Antibody mutations against a spore coat protein

Target, a spore coat protein from Bacillota: MNLSTKEVNYLKDHLSWELAAAKKCYNHGQQCQDQKLSQLLDDIGRMHQENFVDILNYVNQKAKEV

Starting antibody Fv: VH: QVQLQESGPGLVKPSETLSLTCTVSGGSVSSIRYWWGWIRQPPGKGLEWIGSIIGGVFTLYNPSLKSRVTISVDTSKNQFSLKMNSMTAADTAVYYCARFDGLDIRGWIQLYPEYIQYWGQGTLVTVSS VL: QSALTQPPSVSGAPGQRVAISCTGSSANIGAGNYVHWYQQLPRTAPKLLIYGNNQRASGVPDRFSGSQSGTSASLVITGLQPEDEADYFCQSWDDSLDAIVFGTGTKVTVL

Folding the sequences together gives this model.
Amino acid sequence: MNLSTKEVNYLKDHLSWELAAAKKCYNHGQQCQDQKLSQLLDDIGRMHQENFVDILNYVNQKAKEV
Amino acid sequence: QVQLQESGPGLVKPSETLSLTCTVSGGSVSSIRYWWGWIRQPPGKGLEWIGSIIGGVFTLYNPSLKSRVTISVDTSKNQFSLKMNSMTAADTAVYYCARFDGLDIRGWIQLYPEYIQYWGQGTLVTVSS
Amino acid sequence: QSALTQPPSVSGAPGQRVAISCTGSSANIGAGNYVHWYQQLPRTAPKLLIYGNNQRASGVPDRFSGSQSGTSASLVITGLQPEDEADYFCQSWDDSLDAIVFGTGTKVTVL
């Protein structure tokens, strides 16, 4: 056990924020008429999703029991 | 080929806790690529999403049920579970476990759970004294 | 709850076309959230039919098609077959409820 309960809660909050941000970027990008803005929102959304994946992988690795 | 199989009691007394388990083959419940979760259907009625878990640790719950629902993973058995406390007659339904997938949009796959790719067979849970 | 509303039933003779509406709101379909469709044969689990508004799942015949416009979606079955007699549900995400929501369901009867 390398993470405290408070640290786990902070990471879960971050996971929630990153997932929501990725979804919003994706949805807004889908609605944009400006192709450059749409691509920018997709790029930002992808960055939020990558952060979500990185945090989730870290938490998942700490949860595994050898 | 992913297969999902529900197991658990078919009868639960009012106020007690429902505990269901879903055994997964052809995929990993700890995968960060897919969500694993539960949907229910009262007899002769529509479908209700209960909640979903990804990576064995992060959950989204239907807010209308969140206060009495817990979804968890047992990676050693490749299973995920539903616990729902304070059962009432209104909770009588067929309970399905499921894999939720994200969409591939403009060349990248969203991790947000969008649709249900695989369903279990369903298990009827009756709440009766 | 502001779920997705579907007609309770539609019917058609073999070979005909039927359409099933899924009426949502600005909180779900109108927010740009995708619509998915499921077929539920009697006494069986639902099966994915259409995802992402208009993409057919693997093994689904091309007589099934989906579309979305504004706050609504539609499932169309052309060349109706006896085995298409089932319940059909649409599904999307609702931003206000913060939940996956399903439509009220439509029974398709083949005459």

The site is helical, with hydrophobic Leu15, Leu19, Phe52 and Leu56, charged Lys23, Lys24 and Asp42, and polar Gln30, Gln49 and Asn60. Antibody residues are marked VH or VL and numbered sequentially along each chain; unmarked residues are the target's. All structures and binding outcomes here come from computer prediction, not measurement. Each variant is made from, and compared with, the current lead, initially the starting Fv.

1. VH Ile54 packs against Phe52 and Leu56, VH Tyr112 against Leu19 and Lys23, and the VL Ala31 backbone hydrogen-bonds to Gln31. Do VH I54A, VH Y112M and VL A31G undermine the lead? Prediction: no, the variant keeps pace, and the lead stands. Methionine preserves the tyrosine's contacts, while alanine and glycine only graze the target. New packing by VH Trp35 on Phe52 may compensate.

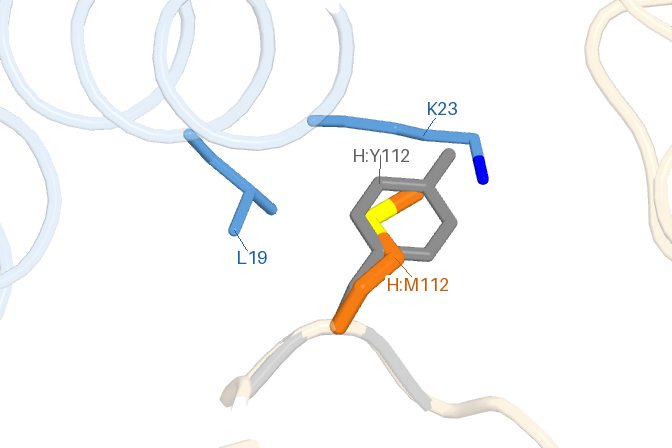
VH Y112M beside Leu19 and Lys23, with the old side chain gray, the new one orange and target residues blue. These views use one predicted model apiece and draw its polar contacts as dashes; some don't hold up in repeat predictions, and the text doesn't count them.

2. VH Ile32 touches Leu56, VH Leu111 contacts Gln49 and Phe52, and VL Asn33 hydrogen-bonds to Lys23 and Asn27. How do VH I32T, VH L111I and VL N33D affect complex formation? Prediction: it is favoured, making this the current lead. Threonine adds a hydrogen bond to Asn57, isoleucine reaches Val53, and aspartate forms a salt bridge with Lys23. Each extends existing contacts, so any could contribute.

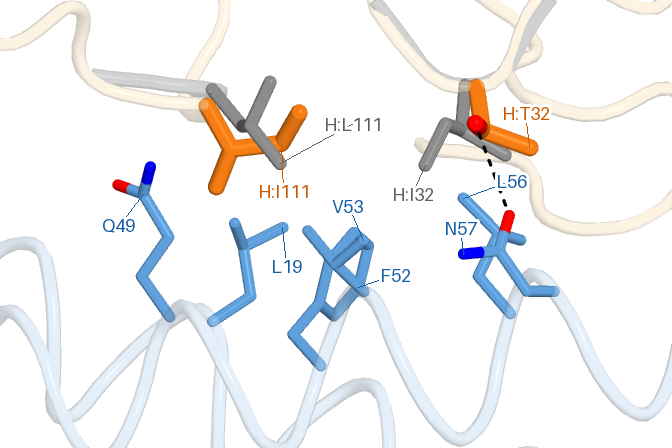
VH L111I and I32T near Gln49, Phe52, Val53, Leu56 and Asn57.

3. The VH Gly55 backbone hydrogen-bonds to Asn60, VH Phe58 covers Leu15, Ser16 and Phe52, and VH Trp108 meets Tyr26, Arg46 and Gln49. Is binding impaired by VH G55D, F58G and W108Y? Prediction: yes, severely. The antibody shifts, aspartate finds no steady partner, and tyrosine retains only Arg46. Stripping the phenyl ring from a hydrophobic patch is a plausible, though unisolated, cause.

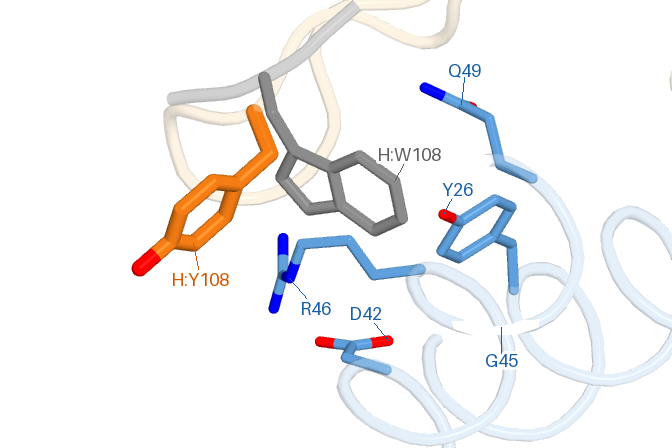
VH W108Y near Tyr26, Arg46 and Gln49.

4. VL Tyr34 packs against Gln30 and hydrogen-bonds to it. What happens to binding with VL Y34F? Prediction: it stays put, as does the lead. The ring still packs, suggesting that the hydroxyl is dispensable.

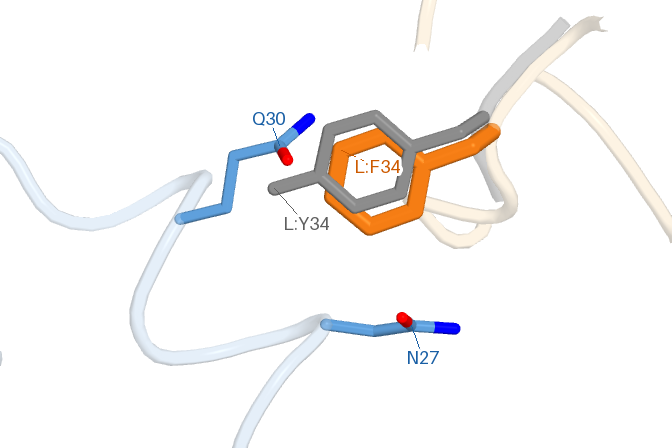
VL Y34F beside Asn27 and Gln30.

5. VH Ile111 packs against Gln49, Phe52 and Val53, with a backbone hydrogen bond to Gln49. Does VH I111V undermine the lead? Prediction: no, it keeps pace without replacing it. The shorter valine loses only Val53, apparently a minor contact.

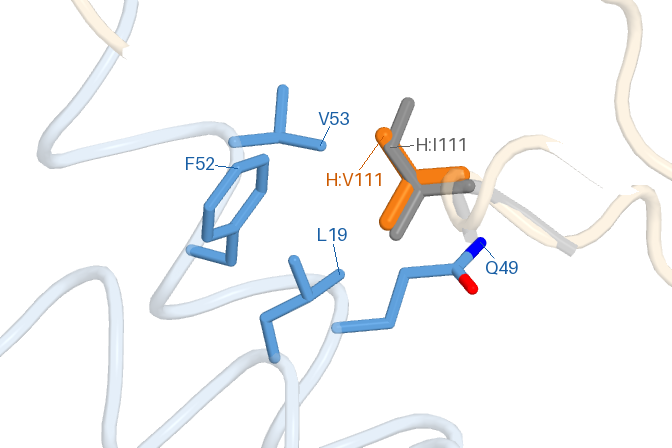
VH I111V near Gln49, Phe52 and Val53.

6. VH Phe58 and VH Ile111 both touch Phe52, while VL Ala31 now only brushes Asn27 and Gln31. How do VH F58L, VH I111P and VL A31K affect complex formation? Prediction: it is disfavoured. Leucine loses Ser16, and lysine gains nothing. Proline, lacking an amide hydrogen, forfeits the backbone bond to Gln49. Either VH change could be responsible.

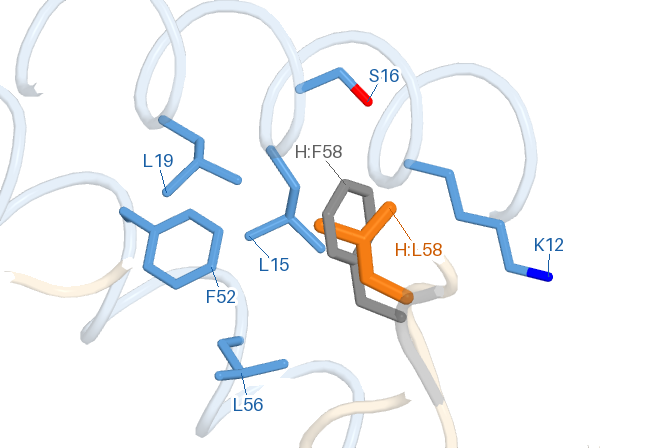
VH F58L near Leu15, Ser16 and Phe52.

7. In CDR-H3, VH Leu103 has no steady target contact, VH Ile111 holds Gln49, and VH Tyr112 lies against Leu19 and Lys23. Is binding impaired by VH L103S, I111L and Y112L? Prediction: yes, impaired. VH Leu112 keeps both partners, but VH Leu111 loses Val53 and the Gln49 hydrogen bond. Serine stays out of contact, though it might alter the loop's shape.

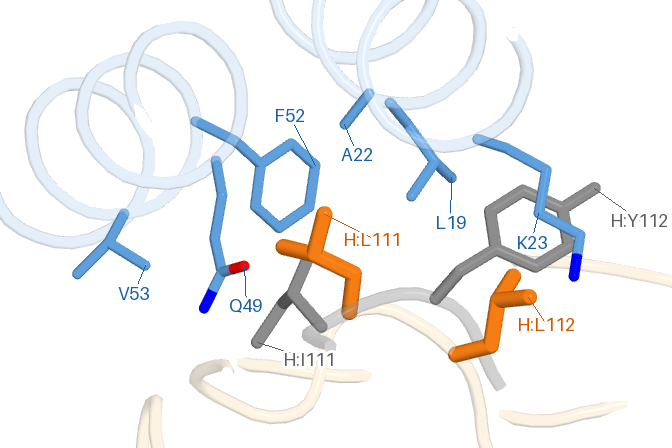
VH I111L and Y112L near Leu19, Lys23, Gln49 and Phe52.

8. VH Ile109 engages Gln49 through its backbone. What happens to binding with VH I109Y? Prediction: it increases, and this becomes the current lead. The backbone bond persists, and neighbouring VH Trp108 gains packing against Asp42. Tyrosine adds no target contact itself, so the benefit may be indirect, through loop conformation.

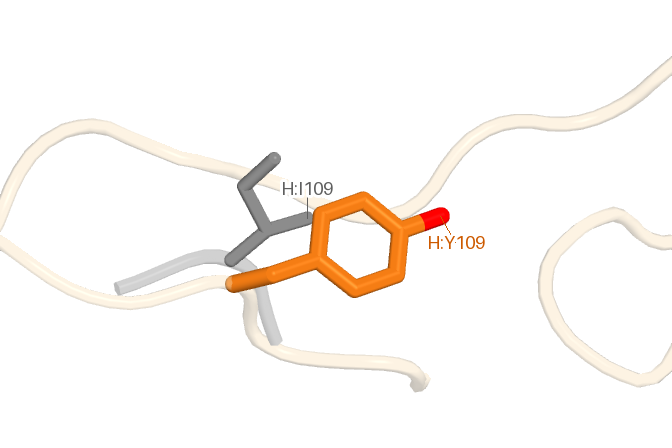
VH I109Y, with no target residue close enough to draw.

9. VH Arg106 touches Gln30 and forms a salt bridge with Asp42; VH Ile111 contacts Gln49 and Phe52, and VH Tyr112 contacts Leu19 and Lys23. Do VH R106P, I111L and Y112L undermine the lead? Prediction: yes, badly. Both leucines retain those contacts, but proline makes none. The leucines also appeared in the milder decline of variant 7, so losing the salt bridge or stiffening the loop probably adds damage.

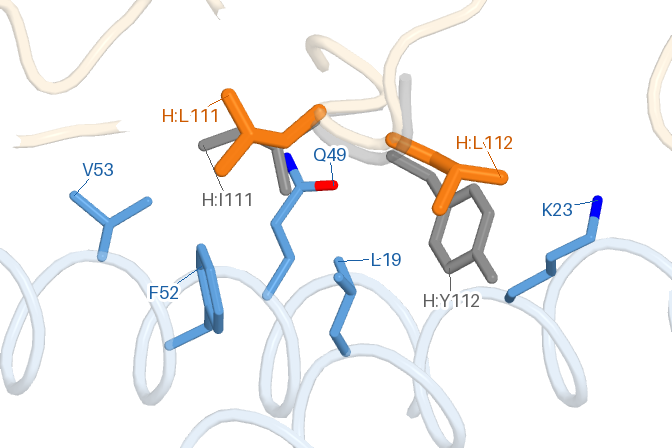
VH I111L and Y112L beside Leu19, Lys23, Gln49 and Phe52.

10. VH Thr32 contacts Leu56, Asn57 and Asn60, VH Gly55 bonds to Asn60, and VH Tyr112 packs against Leu19 and Lys23. How do VH T32V, G55H and Y112R affect complex formation? Prediction: it is strongly disfavoured. No reliable binding arrangement emerges, so contacts cannot explain the result. Arginine beside positively charged Lys23 is one suspect.

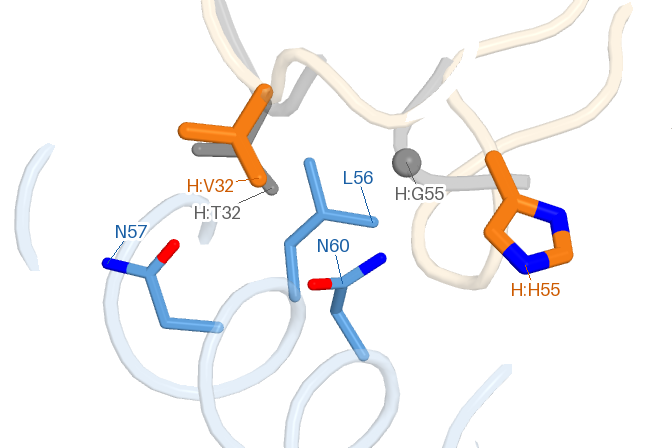
VH T32V and G55H near Leu56, Asn57 and Asn60, with the variant overlaid on the lead's pose.

11. VH Phe58 spans Leu15, Ser16, Leu19 and Phe52. The VL Gly30 backbone bonds to Gln31, and VL Gly32 skims Asn27, Gln30 and Gln31. Is binding impaired by VH F58I, VL G30L and VL G32K? Prediction: yes, impaired. Isoleucine trades Ser16 and Leu19 for Lys12, leucine loses Gln31, and lysine adds nothing. Both the flat ring and glycine's flexibility may be missed.

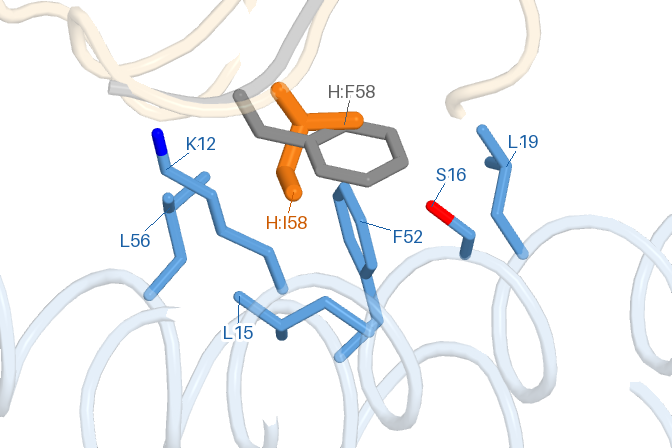
VH F58I near Lys12, Leu15, Ser16, Leu19 and Phe52.

12. VH Gln110 packs against Tyr26. What happens to binding with VH Q110R? Prediction: it stays put, leaving the lead unchanged. Arginine adds a salt bridge to Asp42, but VH Trp108 loses packing against Tyr26 and Asp42, perhaps cancelling the gain.

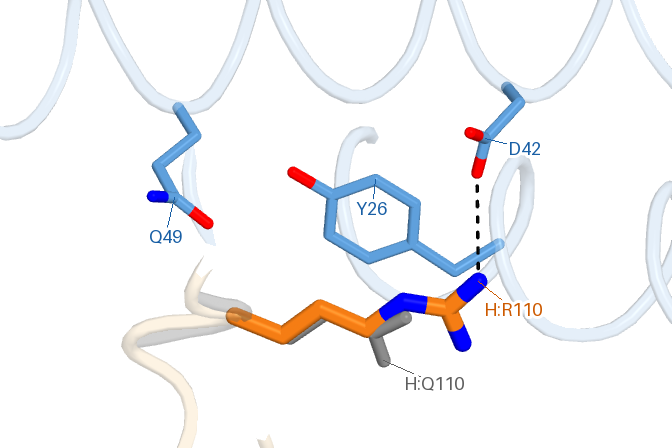
VH Q110R near Tyr26 and Asp42.

13. VH Gly55, in CDR-H2, offers only its backbone bond to Asn60. Does VH G55R undermine the lead? Prediction: no, it keeps pace, and the lead stands. Arginine packs against Leu56 and hydrogen-bonds to Asn57 and Asn60. However, VH Thr32 loses those same partners and Lys64 brings a like charge close, so the exchange seems even.

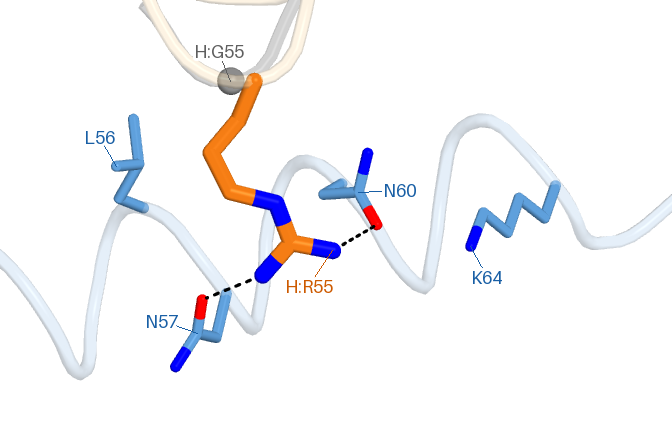
VH G55R near Leu56, Asn57, Asn60 and Lys64.

14. VH Leu103 lacks steady contact, VH Tyr112 meets Leu19 and Lys23, and VL Trp93 packs against Lys23. How do VH L103I, VH Y112F and VL W93Y affect complex formation? Prediction: it is favoured, giving a new current lead. Phenylalanine keeps both partners, isoleucine has none, and tyrosine merely grazes Lys23. VL Gly32 and VL Tyr34 gain hydrogen bonds to Gln30, possibly because the loops settle differently.

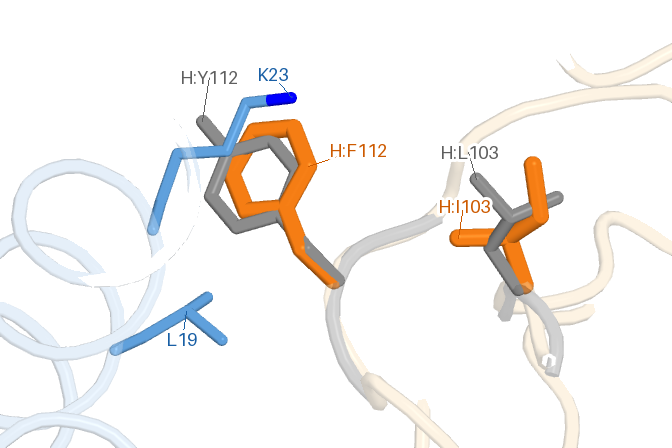
VH Y112F and L103I, with target residues Leu19 and Lys23.

15. VH Phe112 rests against Leu19 and Lys23. Is binding impaired by the reversal VH F112Y? Prediction: no, it is preserved, and the lead stands. Packing persists, although VH Glu114 loses its salt bridge with Lys23. The hydroxyl seems unimportant, so variant 14 probably owes its gain to one or both of its other mutations.

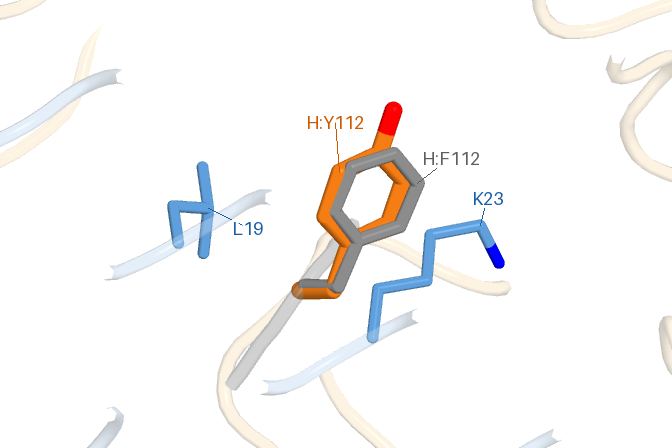
VH F112Y beside Leu19 and Lys23.

16. VH Val57 touches Val59, VL Gly30 bonds to Gln31, and VL Asp33 engages Lys23 and Asn27. What happens to binding with VH V57K, VL G30S and VL D33E? Prediction: it decreases. Lysine and glutamate keep their predecessors' partners, but the backbone bonds from VL positions 30 and 32 to Gln31 and Gln30 disappear. A disturbed CDR-L1 is a plausible cause.

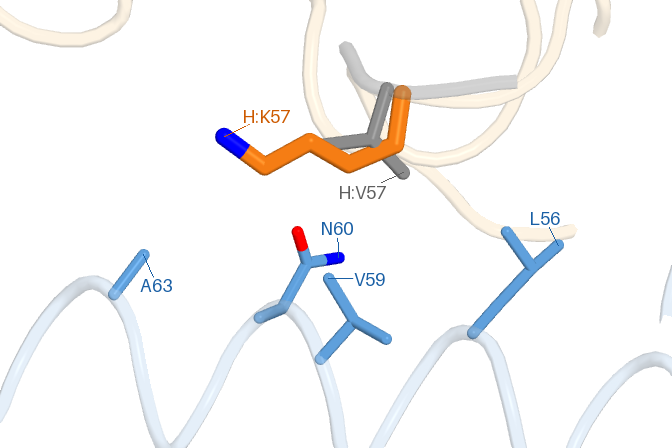
VH V57K near Leu56, Val59 and Asn60.

The best design is variant 14, predicted to bind far better than the start. It carries VH I32T, L103I, I109Y, L111I and Y112F, with VL N33D and W93Y.

Final sequence: VH: QVQLQESGPGLVKPSETLSLTCTVSGGSVSSTRYWWGWIRQPPGKGLEWIGSIIGGVFTLYNPSLKSRVTISVDTSKNQFSLKMNSMTAADTAVYYCARFDGIDIRGWYQIFPEYIQYWGQGTLVTVSS VL: QSALTQPPSVSGAPGQRVAISCTGSSANIGAGDYVHWYQQLPRTAPKLLIYGNNQRASGVPDRFSGSQSGTSASLVITGLQPEDEADYFCQSYDDSLDAIVFGTGTKVTVL

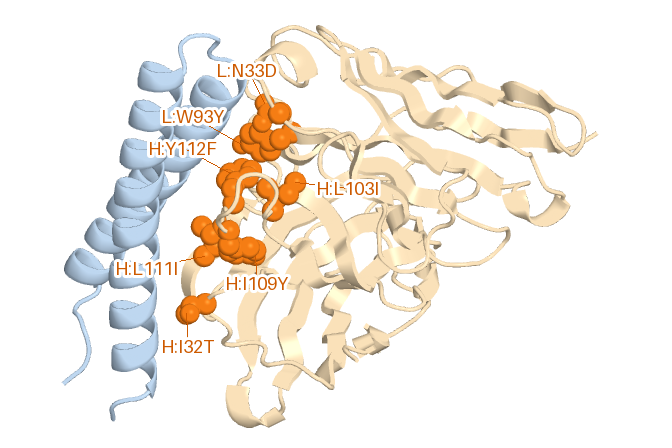
The final complex, with the target pale blue, the antibody pale orange and side chains that differ from the start as orange spheres.

The predictions favour hydrophobic cover over Leu15, Leu19 and Phe52: phenylalanine at VH 58, isoleucine or valine at VH 111, and phenylalanine or tyrosine at VH 112. Around this patch, the preferred design places VH Arg106 against Asp42, VH Trp108 against Tyr26, VL Asp33 against Lys23, and VH Thr32 beside Asn57. Backbone hydrogen bonds hold Gln49, Gln30 and Gln31, and tyrosine is favoured over isoleucine at VH 109.

The predictions argue against shrinking VH Phe58, putting proline at VH 106 or 111, and replacing VL Gly30, although each was tried only alongside other mutations. Added arginines that take over a neighbour's contacts bring no predicted gain.